The binder covers a surface of a HIT family protein from Bacillota that runs from the N-terminal strand across neighbouring strands and loops to one side of a helix. Aromatic and aliphatic side chains make up much of it, with charged groups scattered among them. The binder is an antibody Fv.

Target sequence: PYFVKELETGYVVIGDYQYFKGYTLFLAKEHVTELHHMENPVKFRFLEEMSLVQEAVAKAFEAEKMNIELLGNGDAHAHWHLFPR

Starting design: VH: EVQLVESGGGLVQPDGSLRLSCAVSGYTFAYMSSDNWIRQTPGKGLEWVASVGSGGGTAYNPSVKGRITISRDGSKNTFYLQMNSLRAEDTAVYYCAKWGVSVPSLLKEVWGQGTLVTVSS VL: DIQLTQSPSSLSASVGDRVTITCRASKSLFGVLNDLLNWYQQKPGRAPKLLIYAADTLYSGVPSRFSGSGSGTDFTLTISSLQPEDFATYYCQQGVSDSLTFGQGTKVEIK

Folding the sequences together gives this model.
């Protein structure tokens, strides 16, 4: 497995055969490279949706710890990495 | 346009070995993808065999675990299914399939045309 | 370990008919935010083609006469007005467990 879910500000992608079981990406719909490039209403909604996604991932995979990263080293497009531990 | 072409199928004796290849051409996916083998028989329908994700994690159908290995050679844009200790029930058409995610195109899934593996005495 | 049972195993229908195929799972297919149930179409001698993913989301390029619905353990594929190119076998597929499984298939034939 994989699955894709569209939310208001981004796309949730889960690929169980990547690094960790439950490894999730939350990919911004807006074509920006940094959070501070987003206008505040979109930026705050994006952060809110990321928070909801990480909570859903934590529950689904019974995580005791969520590691959450906003990385741009390989691809500059704004996206969150969510690792249930 | 992404295309997948299987090769390496054919007739093999019981307890024999065979390596299937899936050559991938065209544009590849940006964020997350998996490479997959699915087989099909008239009696059992579609049966997932193995998967490997872009991060290297693998998964196998329990019915083939220990006898079958999926692998990938990124330098050749090719992934493989190594099948050992083959049995009559492994006779099937084997498909390779790839799915991936990019923005804004979302999910894309591509299948090969299949290659027949026949295990007979 | 998740078994998928499709109903019916086959059906005969005419062009223009509304066709409904069901898929029942032995366990809930709810993943993180939605149900991880896909629908595929396959014609003889051809590879399966994805129609619906995440229970209700239409794959790119698939005609809008196809739709998916359901949740939990009970799912439905609907073809609102059957076309000549829709005579094929349809499979559901789950992505929740570590072992992907397919339903046994539903053959849709011309009446």

All structures and outcomes here are computed, not measured, and come from assessing the interface of predicted complexes. Numbering is sequential along each chain. Binder residues are marked VH or VL, and unmarked ones belong to the target. Each step builds on the working design, the best so far.

The first step is VL G31L, in CDR-L1, and this binder is predicted to bind more strongly than the starting design. The glycine only grazes Ala60 on the target helix, whereas leucine packs against Phe61. Covering that ring probably outweighs the loss of a contact between VH Met32 and Val13. The mutation enters the working design.

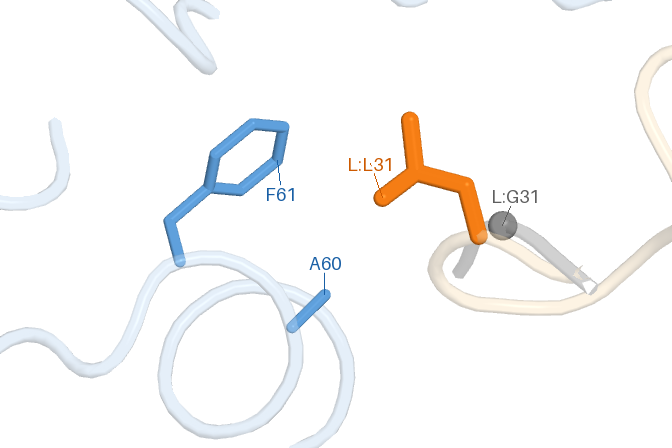
VL G31L beside Ala60 and Phe61, with the old side chain in gray, the new one in orange and target residues in blue. Each close-up shows one of several predicted models, with close polar atoms joined by dashes; some don't hold up in repeat predictions, and the text doesn't count them.

Next comes VH Y31D with VL L31I/L36R, and the predicted outcome is a steep decline in binding. VH Tyr31, in CDR-H1, had lain against Leu25, Leu27, His77 and His79 and hydrogen-bonded to Asp75, while VL Leu31 and Leu36 covered Phe61 and Phe3. The variant cannot be placed reliably, so its contacts are unknown. An acid beside Asp75 and a charge at a hydrophobic contact are both plausible causes.

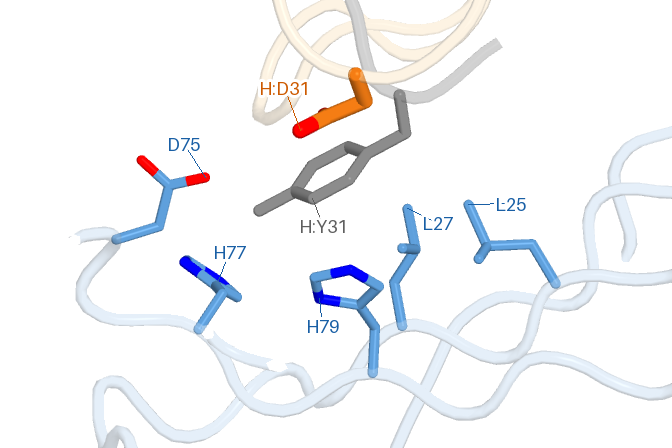
VH Y31D with Leu25, Leu27, Asp75, His77 and His79.

For VH S33D with VL L33A/Y53F, modelled affinity probably sinks below that of the working design. VL Leu33 in CDR-L1 reaches Phe3, Lys5, Leu7 and Ala56, but alanine keeps only Lys5. The other two positions hardly engage the target before or after, so lost packing is the likeliest explanation, though it is not isolated.

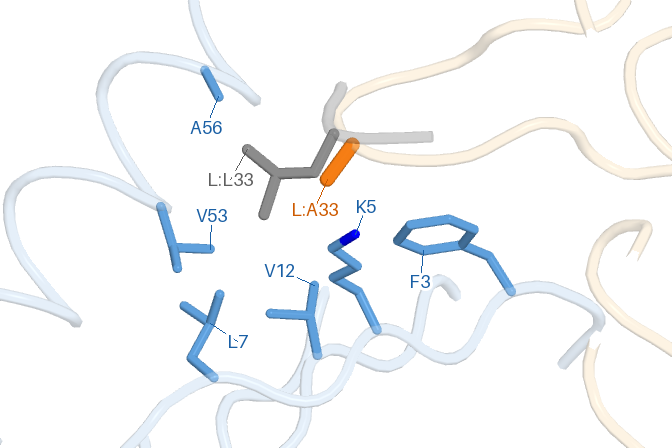
VL L33A with Phe3, Lys5, Leu7 and Ala56.

With VH Y31K/G57A and VL L31I, the predicted association seems to deteriorate. VH Lys31 forms a salt bridge to Asp75 and a hydrogen bond to His79, but leaves His77. In CDR-H2, VH Ala57 packs on Tyr19 in place of the glycine's backbone bond to Tyr17, and nearby contacts with Tyr17 and Gln18 disappear. VL Ile31 still covers Phe61. The new salt bridge apparently cannot offset the losses.

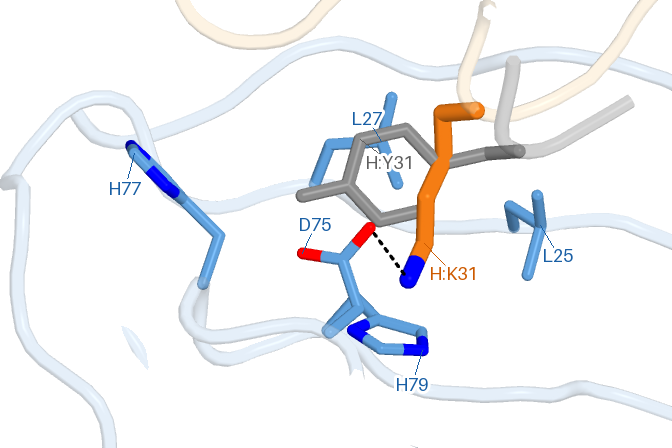
VH Y31K with Leu27, Asp75, His77 and His79.

The combination of VH F29H/W99V and VL N38F is computed to destabilize binding. VH Trp99 in CDR-H3 packs against Tyr2, which the smaller valine only brushes. VL Phe38 picks up packing on Tyr2, and VH His29 scarcely reaches Asp75. Removing the broad indole may cost more than the added phenyl ring returns.

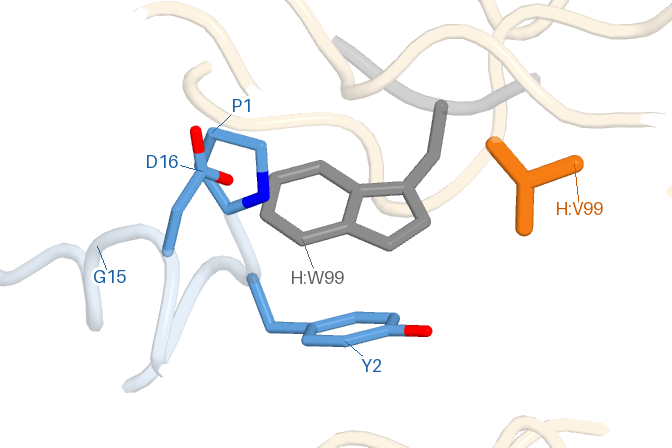
VH W99V with Pro1, Tyr2, Gly15 and Asp16.

VH G55K, in CDR-H2, gives a binder expected to bind more strongly than the working design. The glycine's backbone hydrogen bond to Gln18 gives way to lysine packing on Tyr23. Its long carbon chain suits an aromatic face, and its positive charge may suit the nearby Asp16. The working design takes this mutation.

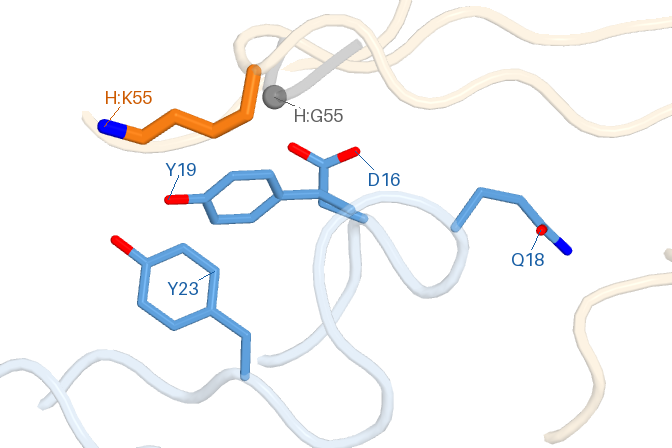
VH G55K with Asp16, Gln18, Tyr19 and Tyr23.

The same position then receives VH K55D, and the computed outcome is a decline. Aspartate packs on Tyr19 and hydrogen-bonds to its backbone, but no longer reaches Tyr23, and several contacts change elsewhere. A short, acidic side chain is probably a poorer match for a loop that already carries Asp16. Lysine stays.

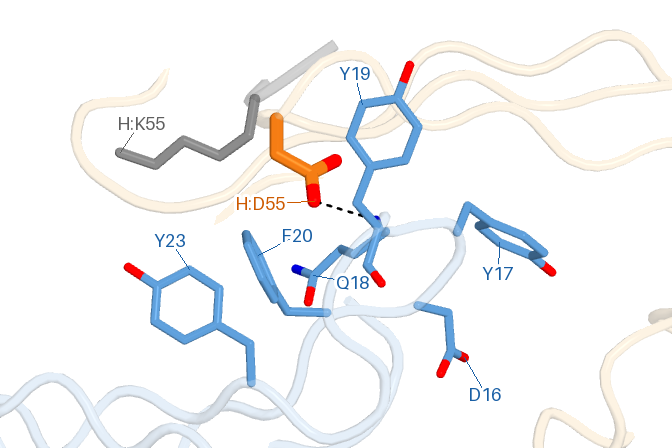
VH K55D with Asp16, Tyr19 and Tyr23.

The VL N34M variant's predicted affinity probably stays level with the working design. The CDR-L1 asparagine packs on Val4 and hydrogen-bonds to its backbone; methionine gives up that bond and spreads over Phe3, Val4, Lys5, Val12 and Ile14. The pose shifts, bringing CDR-H1 onto Tyr2 and off Pro1, Gly15 and His77. Gains and losses appear to cancel, and the mutation is not adopted here.

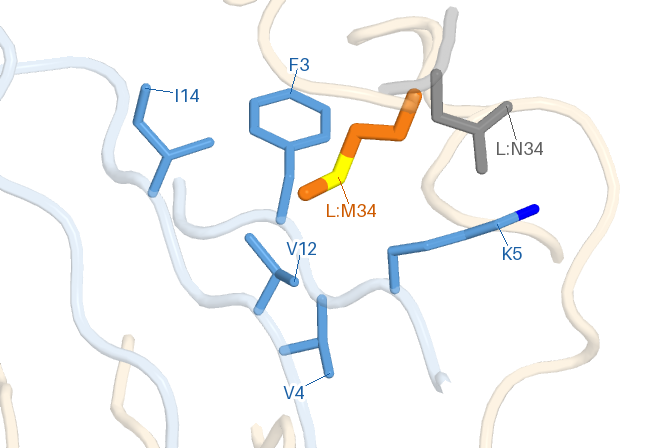
VL N34M with Phe3, Val4, Lys5, Val12 and Ile14.

With VH M32V/K55M and VL A54M, the modelled association seems to weaken. VH Val32 keeps Gly15 and Leu25 and adds Val13, but loses Pro1 and Tyr23. VH Met55 retains Tyr23 and extends to Asp16, Tyr19 and Phe20, while VL Met54 in CDR-L2 settles on Phe3 and Val4. The broader packing does not explain the result; the shorter VH 32 side chain or the lost charge may matter.

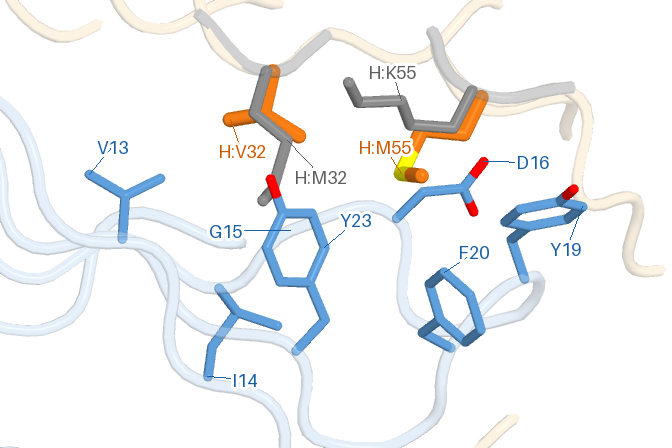
VH M32V/K55M with Val13, Gly15, Asp16, Tyr19, Phe20 and Tyr23.

VH F29Y/G53N/K55D is predicted to be destabilizing for binding. VH Asn53 in CDR-H2 packs on Asp16 and hydrogen-bonds to its backbone, where glycine made only a glancing contact. However, VH Tyr29 loses the phenylalanine's contact with Asp75, and VH Asp55 trades Tyr23 for Tyr17. Since VH K55D is unfavourable alone, this step says little about the asparagine.

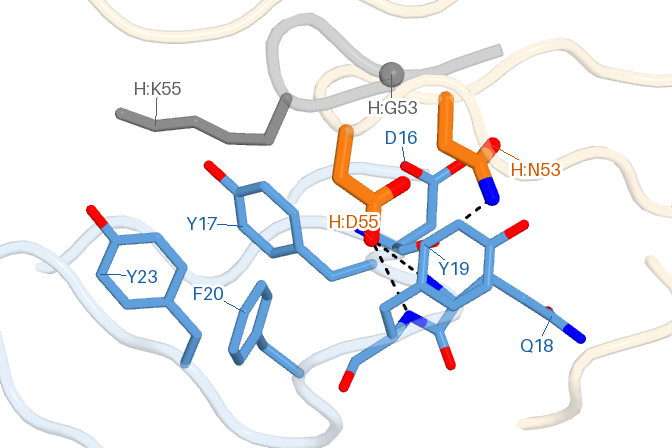
VH G53N/K55D with Asp16, Tyr17, Tyr19 and Tyr23.

The binder carrying VL V32L is expected to bind more weakly than the working design. This CDR-L1 valine fits among Ile14, Ala56 and Val57, where strand meets helix. Leucine keeps Val57 and reaches Val4 but leaves the other two, suggesting that the site prefers a compact, branched shape.

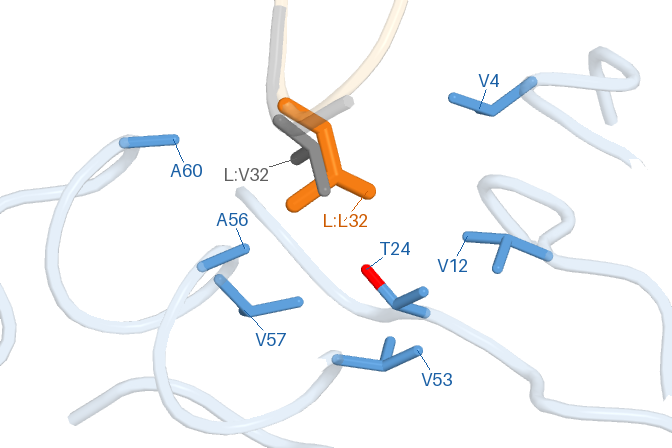
VL V32L with Val4, Ala56 and Val57.

For VH Y31M/G53D/G57A, the modelled outcome is a decline. VH Met31 keeps Leu27, Asp75 and His79 but loses His77. VH Asp53 and Ala57 pack on Tyr17 and Tyr19, respectively, where the glycines had little contact. The missing ring, an acid near Asp16 or a less flexible CDR-H2 could each contribute.

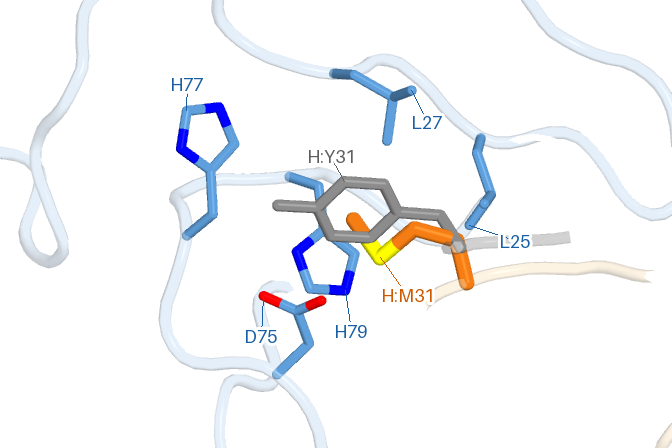
VH Y31M with Leu27, Asp75, His77 and His79.

The VL L33F variant's computed affinity probably falls below that of the working design. Phenylalanine adds Phe3, Val12 and Val53 to the leucine's contacts with Lys5 and Ala56. Meanwhile VL Asn34 loses its hydrogen bond to the Val4 backbone and VL Leu31 leaves Ile14, so the ring may gain its packing by displacing its neighbours.

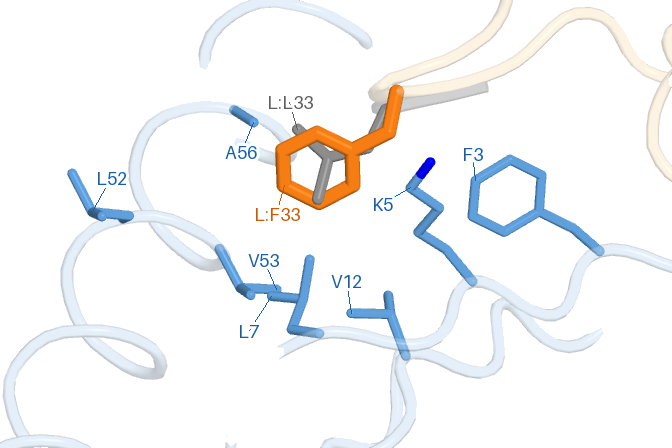
VL L33F with Phe3, Lys5, Val12, Val53 and Ala56.

With VH G53N and VL N34M/Y53G, the predicted association seems to improve. VH Asn53 packs on and hydrogen-bonds to Asp16. VL Met34 exchanges the Val4 backbone bond for packing across Phe3, Val4, Lys5 and Val12, and the framework position VL 53 releases Phe3. The pose again shifts CDR-H1 onto Tyr2. As VL N34M alone is neutral, the gain presumably needs at least one of its partners. All three are carried forward.

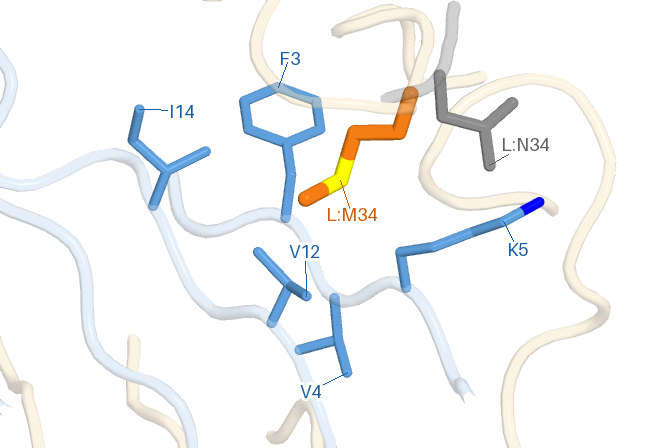
VL N34M with Phe3, Val4, Lys5 and Val12.

VH S51G with VL L36Y/S97A is computed to destabilize binding. VL Tyr36 in CDR-L1 covers Phe3 and Ile14 just as leucine does. VH 51 has no stable contact either way, and VL Ala97 drops a faint one with Tyr17. Elsewhere VH Val103 leaves Leu27 and VL Val32 gains Phe61. These contacts offer no clear cause.

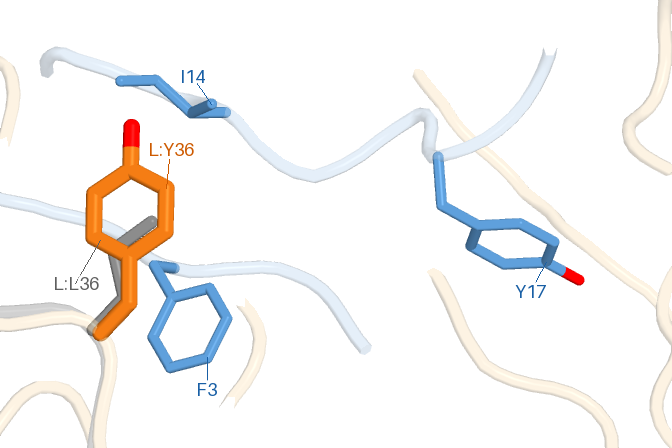
VL L36Y with Phe3, Ile14 and Tyr17.

VL G36 is then tried, as the single mutation L36G, and this binder is predicted to bind about as strongly as the working design. Glycine loses Ile14 and only skims Phe3, which VL Ala54 now packs against, and some contacts with Pro1, Val4 and Leu27 also go. The leucine's packing therefore appears dispensable in this setting, although it is retained.

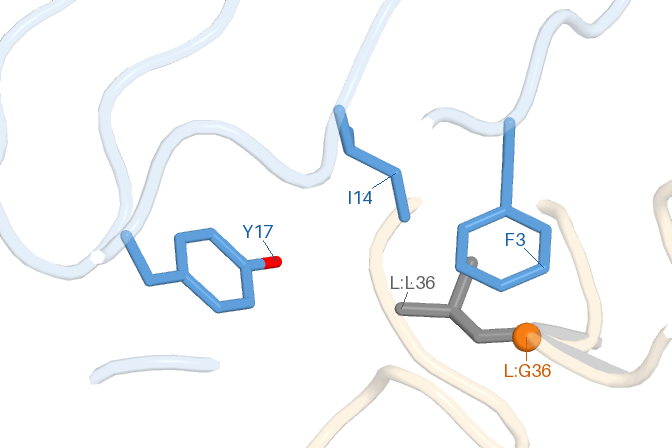
VL L36G with Phe3, Ile14 and Tyr17.

The best design overall carries VH G53N/G55K and VL G31L/N34M/Y53G. It is predicted to bind far better than the starting design, and its interface is modelled with confidence.

Final design: VH: EVQLVESGGGLVQPDGSLRLSCAVSGYTFAYMSSDNWIRQTPGKGLEWVASVNSKGGTAYNPSVKGRITISRDGSKNTFYLQMNSLRAEDTAVYYCAKWGVSVPSLLKEVWGQGTLVTVSS VL: DIQLTQSPSSLSASVGDRVTITCRASKSLFLVLMDLLNWYQQKPGRAPKLLIGAADTLYSGVPSRFSGSGSGTDFTLTISSLQPEDFATYYCQQGVSDSLTFGQGTKVEIK

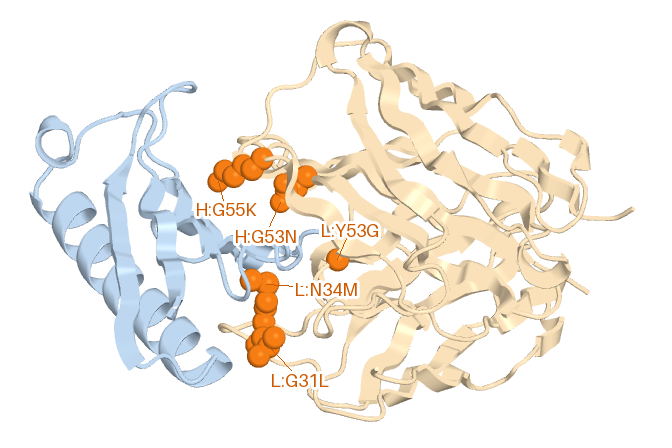
The final complex, with the target in pale blue, the binder in pale orange and side chains that differ from the start as orange spheres.

The predictions favor well-fitted hydrophobic side chains in CDR-L1, where the target's strands meet its helix: leucine at VL 31 by Ala60 and Phe61, valine at VL 32 against Ile14 and Val57, and leucine at VL 33 against Val53 and Ala56. Methionine at VL 34 helps only as part of a combination, and VL 36 tolerates losing its side chain.

On the VH side, they favor lysine at 55 against Tyr19 and Tyr23, with asparagine at 53 bonding to Asp16 as part of that same combination. They also support keeping VH Tyr31 at Leu27, Asp75 and His79, and VH Met32 and Trp99 around Tyr2, although these are only ever replaced alongside other mutations.

The changes to avoid, by these predictions, are extra bulk at VL 32 or 33 and aspartate at VH 55. Acids at VH 31 and 53, near the target's own aspartates, and alanine at VL 33 are suspect on less direct evidence. A wider set of contacts is not in itself a sign of stronger predicted binding.